Client: Which surface of my target, a PIN domain-containing protein from the Terrabacteria group, does this 64-residue minibinder cover?

Target: MKALVDTCIIVDFLQAREPFAESARAVLRAAAAELCLCCITAKSATDIYYLTHRCTHNDKESRSKLEQLLSIVGMLDSAADDVLRAIPSEVSDFEDAVMIETAVRSGMDCIITRNTKDYARSVIPVYTPEQFVQLLEQEG

Starting binder: SNMNFTPKQLKARILLSGVSIQELKKKLEAAKGKDEKREAKLKQDIKEEEEYLKRLKETQAAQQ

Computed backbone of the complex, before any changes:
């Protein structure tokens, strides 16, 4: 199963943000164990660097954490076509619309996010971290 | 031993362990002064995980 992981889940994991950290960690553990293929977008990688650097105040450390993250998750290209297809979309949040288009173009099976309501118009399945882990356990 | 990880596996294990320590420290702070048994358990868990992380980093340095 191939899943595009929303930036907020990665931040929950990296920063151990309660109450979300446990389920985010379960997703990343499953990906590290190769029970699934989890990906982020190249655009998300820049956001993750920025947010990590705000905490570390250290470029080398922040780049190292990103490199370590990329040993667990794959990275998808962010393409101009994703934006172009998102513009006429009925998805209310534009960044979410772009992420959906990237996921569809890249052949992802689902999206993992905390905000499943914001993805009500998604053409591919959307799961919370808890729902995704439960889905993996049922298939396991 | 599990210390024969590939460089990729080692990077993953280092990140996962570091985040676990961060989470345990947050739990310890929340338990401080409220539950002596839980506080002691969390301190021990942190110590064990920090020793593990140290060994992972030493292994990584040896691979370079």

Consultant: It covers a mostly helical patch, where the target's F13, L14, L69 and I72 form a hydrophobic center bordered by polar residues such as R25, R29, E67, Q68 and S71. The binder lays its first helix across it. All structures and outcomes here are computed, so each verdict reflects a modelled interface rather than a measurement. Each round is compared with the baseline, the best design so far, and substitutions are always in the binder.

Client: What happens in round 1, with L to Y at position 15 and E to F at position 23?

Consultant: The binder's L15 sits against target F13, L14, Q68 and L69, while its E23 forms a salt bridge with target R25. The pair is predicted to weaken binding greatly. The variant has no reliable placement, so its contacts are unknown. Crowding the center and losing the bridge are both plausible causes, and this round cannot separate them.

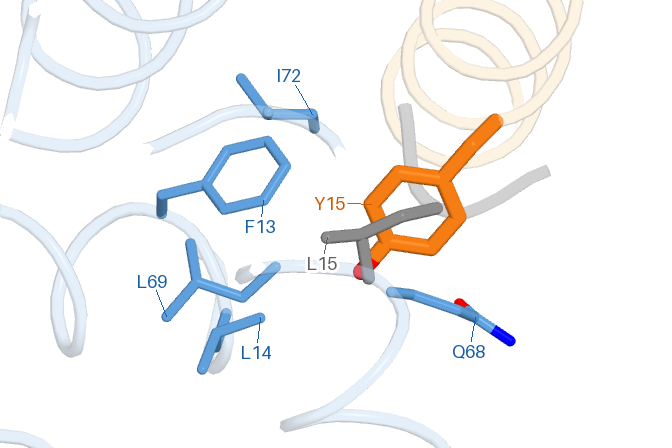
L to Y at position 15, with the old side chain gray, the new one orange, and target F13, L14, Q68, L69 and I72 blue. In every panel, a dashed line is a polar contact in that particular model; the text counts only contacts that most of the models share.

Client: And round 2, V to D at position 19?

Consultant: The binder's V19 rests on target F13 and L14. Aspartate scores far below the baseline, and the model cannot settle on a bound arrangement. A carboxylate probably pays heavily for giving up water beside these nonpolar side chains.

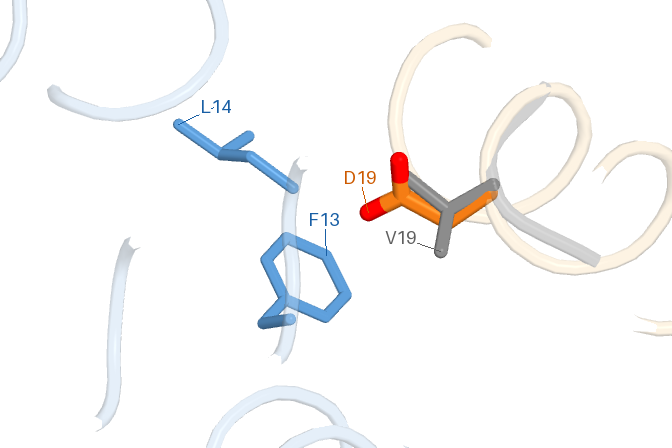
V to D at position 19, overlaid on the earlier design's pose beside target F13 and L14.

Client: Round 3 makes a single substitution, L to F at position 15. How does it fare?

Consultant: Replacing the leucine that meets target F13, L14, Q68 and L69 is computed to be unfavorable. No dependable pose emerges. Phenylalanine is also hydrophobic, so the likely difficulty is the size and flat shape of its ring.

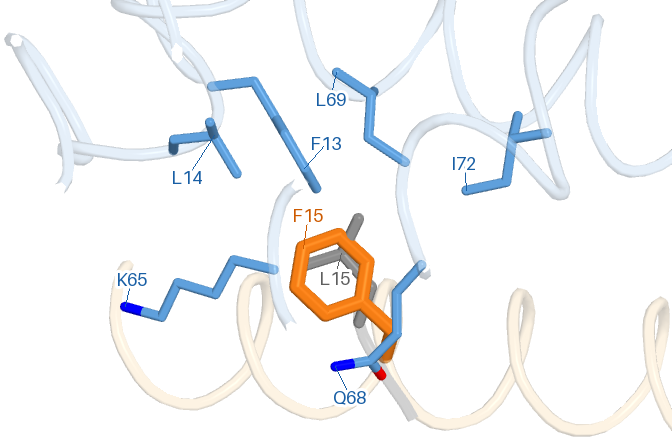
L to F at position 15, among target F13, L14, Q68, L69 and I72.

Client: What about round 4, A to P at position 12 with E to R at position 23?

Consultant: The binder's A12 touches target I72 and makes a backbone hydrogen bond to target S71, while its E23 pairs with target R25. Together the substitutions are expected to reduce affinity sharply, and the binder's placement becomes uncertain. Proline lacks the amide hydrogen a helix uses, and arginine could repel R25, so either may contribute.

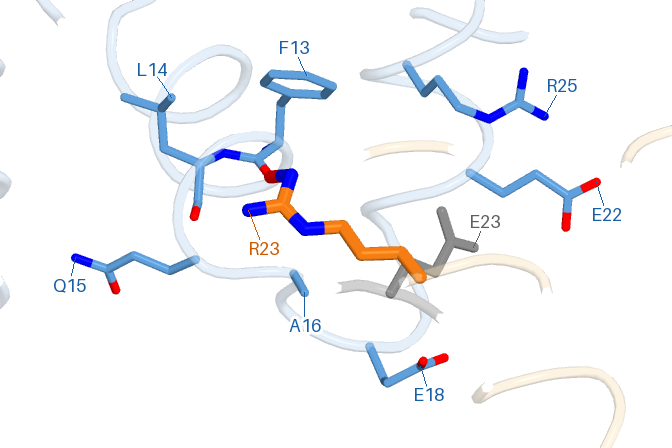
E to R at position 23, with target residues including E18, E22 and R25.

Client: Round 5 combines K to R at position 8 and S to Y at position 20. What follows?

Consultant: Beforehand, binder K8 leans on target S71, and binder S20 hydrogen bonds to target R29. This combination is predicted to strengthen binding, and both substitutions enter the baseline. The new R8 stays against S71, hydrogen bonds to its backbone and forms a salt bridge with target E34, while the new Y20 lies against target R25. These gains may outweigh the contacts lost between binder K11 and target Q68 and between binder Q22 and target Q15, though neither substitution can be credited alone.

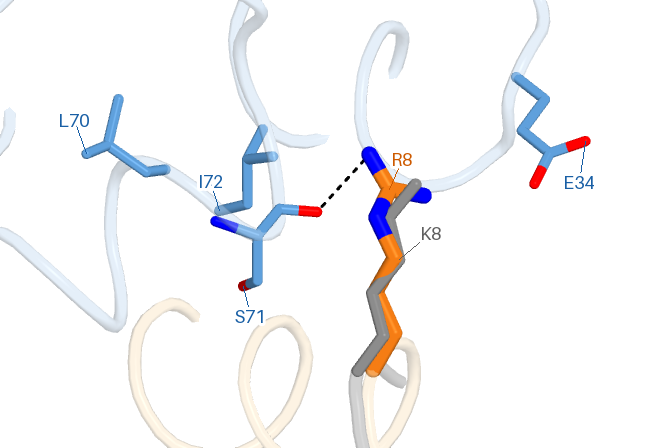
K to R at position 8, near target E34, L70, S71 and I72.

Client: How does round 6 go, with Y to W at position 20 and K to W at position 26?

Consultant: Binder Y20 contacts target R25, and binder K26 rests on target A16 while hydrogen bonding to the backbone of target Q15 and A16. The variant scores below the baseline. Its W20 still meets R25, but its W26 only grazes target Q15, A16 and E18, and its L16 loses target L28. Losing the lysine's hydrogen bonds is a reasonable explanation, although that change is not isolated.

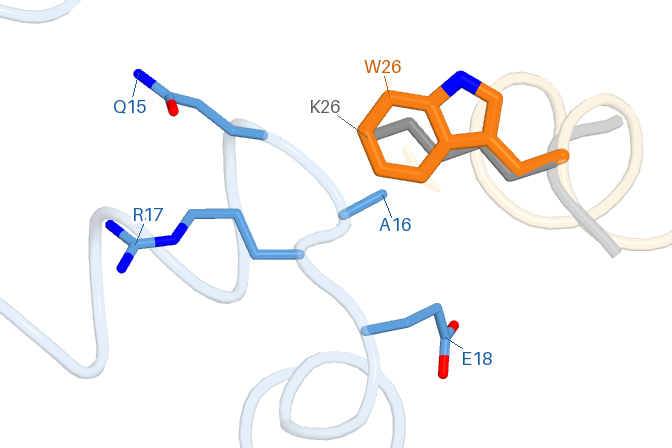
K to W at position 26, beside target Q15, A16, R17 and E18.

Client: Round 7 is G to E at position 18. What does that do?

Consultant: The glycine has no consistent contact with the target. Glutamate is computed to be favorable and is carried forward. It only brushes target Q68, while binder K11 regains its contact with that residue, so the contacts explain little. Replacing a flexible glycine may steady the helix.

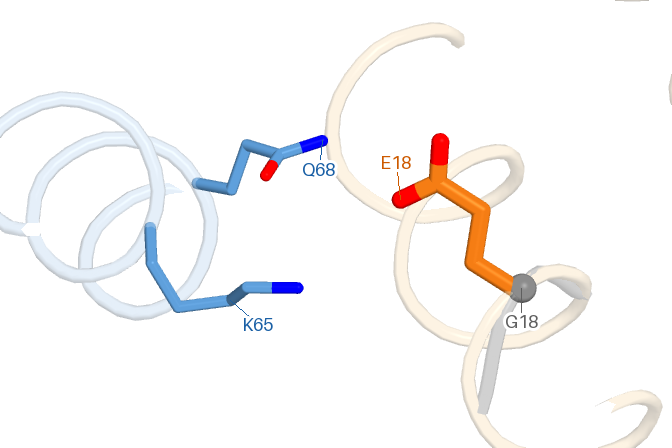
G to E at position 18, near target K65 and Q68.

Client: And E to R at position 23 by itself, in round 8?

Consultant: In this baseline, binder E23 touches target A21 and bridges to target R25, despite sitting near the target's acidic E18 and E22. Reversing its charge is predicted to weaken binding severely, and leaves no trustworthy pose. The nearby acids might seem to invite arginine, but the result suggests that pairing with R25 matters more.

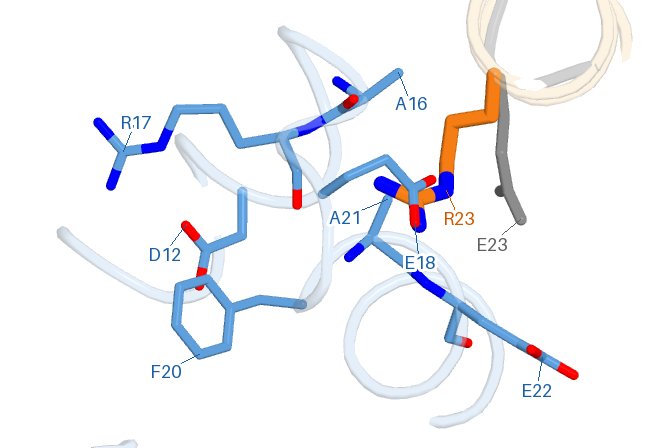
E to R at position 23, superimposed on the earlier design's pose near target E18, A21 and E22.

Client: Round 9 has L to Y at position 15 and L to K at position 16. What is the prediction?

Consultant: Binder L15 contacts target F13, L14, Q68 and L69, and binder L16 contacts target F13, L28, R29 and I72. The double substitution scores far below the baseline. The model cannot place it reliably, perhaps because a bulky ring and a charge arrive together on the hydrophobic center.

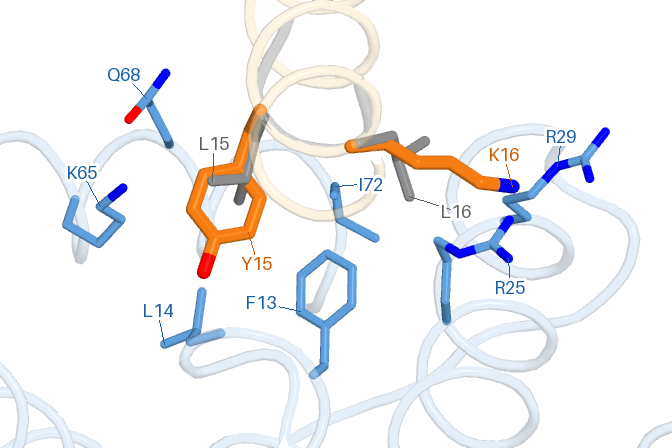
L to Y at position 15 and L to K at position 16, overlaid on the earlier design's pose near target F13, L14, R29, Q68 and I72.

Client: What does round 10 show for A to T at position 12?

Consultant: The alanine lies against target I72, with its backbone hydrogen bonded to target S71. Threonine is computed to be strongly unfavorable, and the bound geometry is unresolved. The helix probably approaches too closely here for a branched side chain, and threonine also suits helices less well.

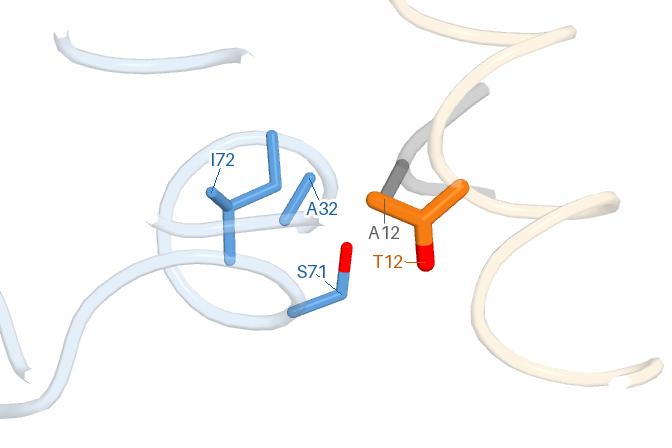
A to T at position 12, beside target A32, S71 and I72.

Client: Round 11 applies L to F at position 15 to the current baseline. How does it compare?

Consultant: The leucine still sits among target F13, L14, Q68 and L69, and phenylalanine is again expected to reduce affinity. This time there is a pose to interpret. The ring keeps those partners and adds target I72, while binder E23 gains target A16. However, binder K11 loses target Q68, and hydrogen bonds disappear between binder A12 and target S71 and between binder Q22 and the backbone of target Q15. The larger ring seems to nudge the helix away from its other partners.

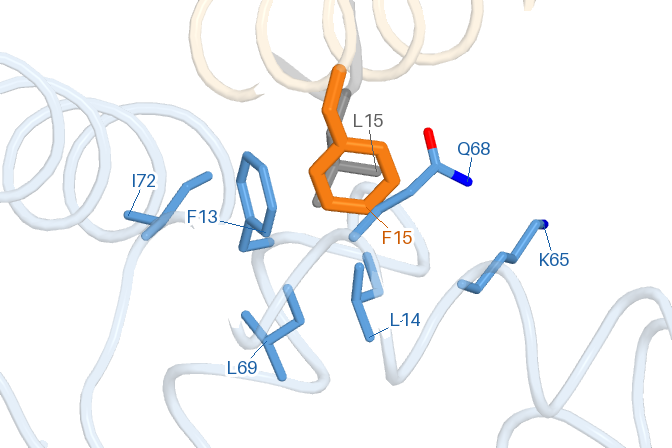
L to F at position 15, with target F13, L14, K65, Q68, L69 and I72.

Client: What about V to Q at position 19, in round 12?

Consultant: Here the valine's partner is target F13. Glutamine is predicted to weaken binding markedly, with no credible placement. Since it is neutral, charge alone is unlikely to explain the aspartate result; the site appears to prefer a compact, nonpolar side chain.

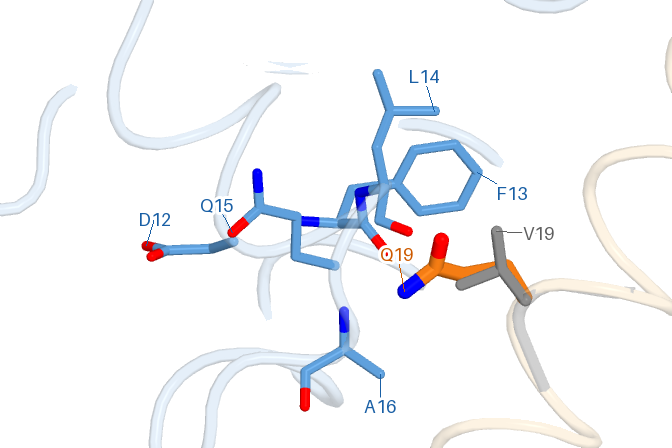
V to Q at position 19, laid over the earlier design's pose near target F13, L14, Q15 and A16.

Client: And round 13, L to A at position 16?

Consultant: This leucine reaches target F13, L28, R29 and I72. Shortening it is computed to be highly unfavorable, and the pose becomes uncertain. Alanine suits helices well, so the likelier cause is lost hydrophobic packing.

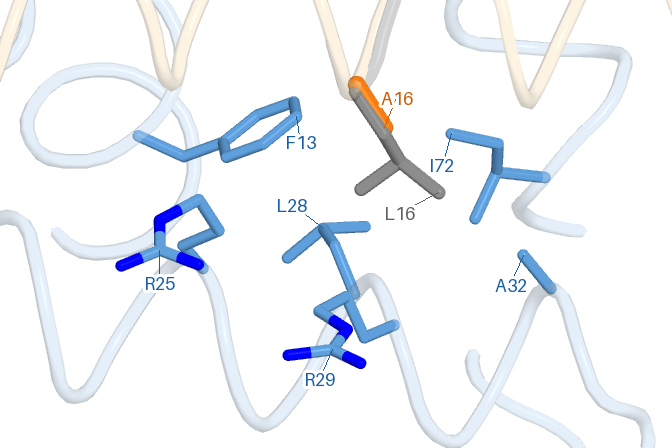
L to A at position 16, set on the earlier design's pose among target F13, L28, R29 and I72.

Client: Round 14 brings K to M at position 11. What happens?

Consultant: The lysine forms a salt bridge with target E67 and lies along target Q68 and S71. Methionine scores above the baseline and is kept. It rests against all three residues without the bridge. An exposed salt bridge often contributes little, and a flexible nonpolar chain may cover this surface at a lower cost in shedding water.

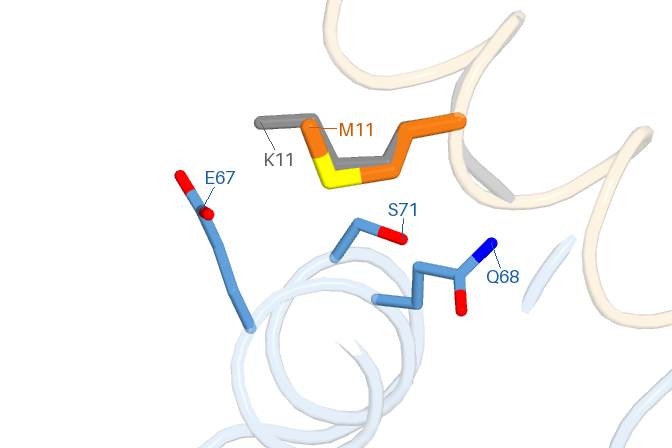
K to M at position 11, alongside target E67, Q68 and S71.

Client: How does V to K at position 19 do in round 15?

Consultant: The valine contacts target F13 and L14. Lysine is expected to reduce affinity greatly, and no clear bound arrangement appears. Acidic, neutral polar and basic replacements now agree, which points to a need for hydrophobic contact here.

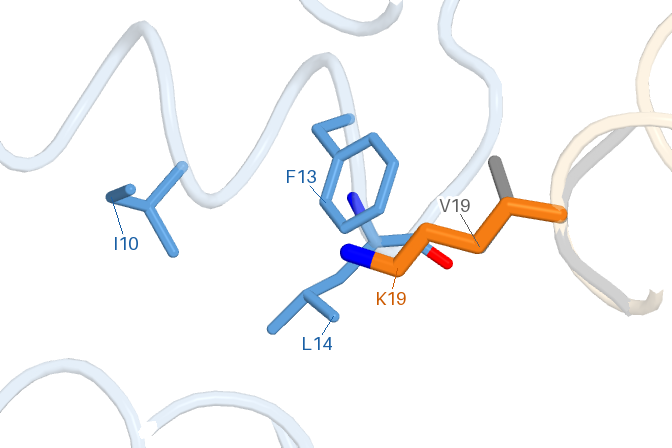
V to K at position 19, overlaid on the earlier design's pose beside target I10, F13 and L14.

Client: Round 16 pairs R to P at position 8 with E to K at position 18. What is the result?

Consultant: Binder R8 touches target S71 and hydrogen bonds to the backbone of target L70 and S71, while binder E18 now forms a salt bridge with target K65. The pair scores far below the baseline. Proline hardly reaches S71, and lysine finds no steady partner. Binder V19 also loses target L14, and binder R13 comes near the like-charged target R29. Losing both polar anchors probably matters, but their shares are unknown.

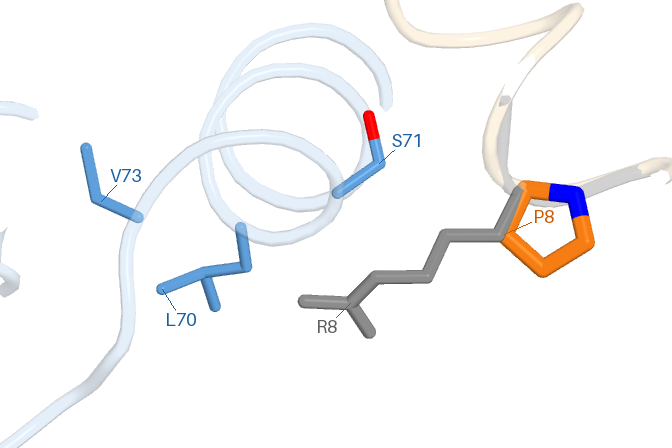
R to P at position 8, near target L70, S71 and V73.

Client: And L to Y at position 16, in round 17?

Consultant: Exchanging the leucine nestled against target F13, L28, R29 and I72 is predicted to weaken binding drastically. The model offers no reliable pose. Taken with the alanine result, this suggests a site that needs filling but has little room for a large ring bearing a hydroxyl.

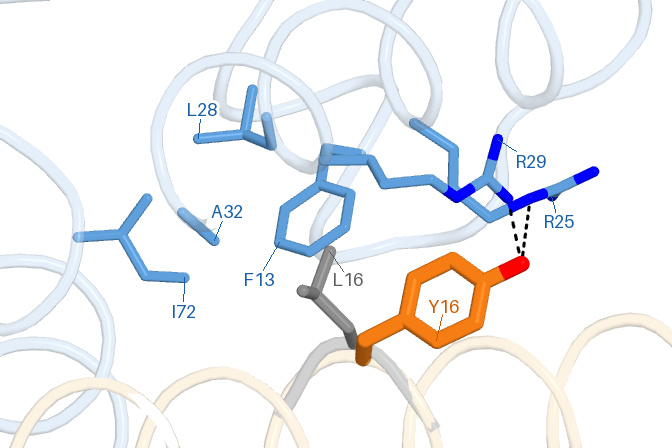
L to Y at position 16, among target F13, R25, L28, R29 and I72.

Client: What does M to H at position 11 do in round 18?

Consultant: The methionine spans target E67, Q68 and S71. Histidine is computed to be very unfavorable. It only skims Q68 and S71, and binder V19 loses target L14. A shorter, stiffer side chain probably cannot follow this surface as lysine and methionine do.

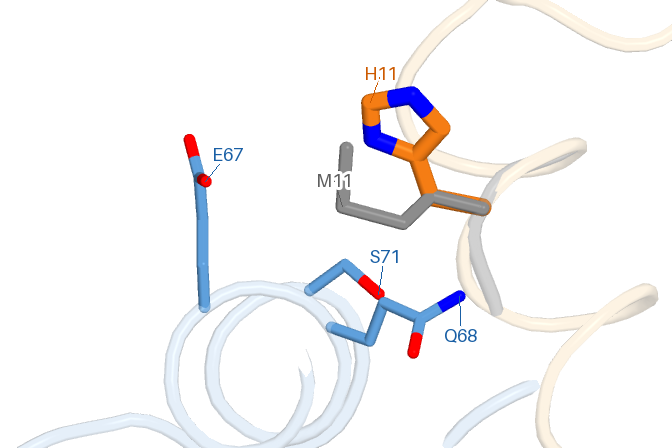
M to H at position 11, beside target E67, Q68 and S71.

Client: Which design ranks highest overall?

Consultant: The design from round 14, which scores far above the start. It carries K to R at position 8, K to M at position 11, G to E at position 18 and S to Y at position 20, and its interface is predicted with confidence.

Final binder: SNMNFTPRQLMARILLSEVYIQELKKKLEAAKGKDEKREAKLKQDIKEEEEYLKRLKETQAAQQ

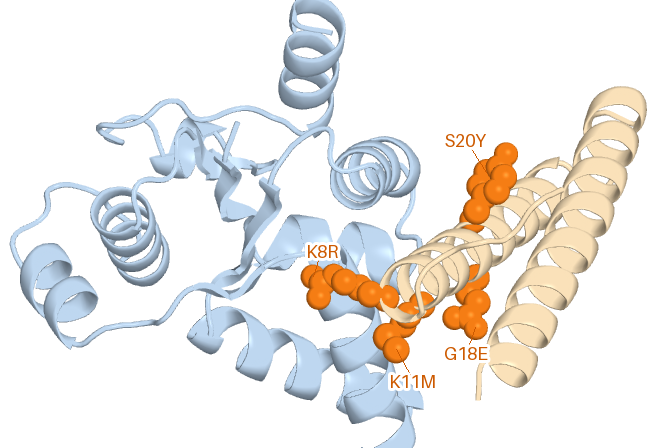
The whole final complex, with the target pale blue, the binder pale orange and the side chains that differ from the start as orange spheres.

Client: So what does this target want from a binder?

Consultant: The predictions favor a helix with a closely fitted hydrophobic face. On the binder, that means a small A12 against target S71 and I72, with L15, L16 and V19 gathered around target F13. Beside them, a long, flexible, nonpolar M11 suits target E67, Q68 and S71.

At the rim, they favor glutamates at binder positions 18 and 23, facing target K65 and R25 respectively. The binder's R8 and K26 supply hydrogen bonds to the target backbone, and its Y20 covers target R25, although the evidence for these three comes only from paired substitutions.

They argue against aromatic rings at positions 15 and 16, shrinking position 16, polar or charged side chains at 19, threonine at 12, histidine at 11 and arginine at 23. Proline within this helix also looks risky, though it appears only alongside other substitutions.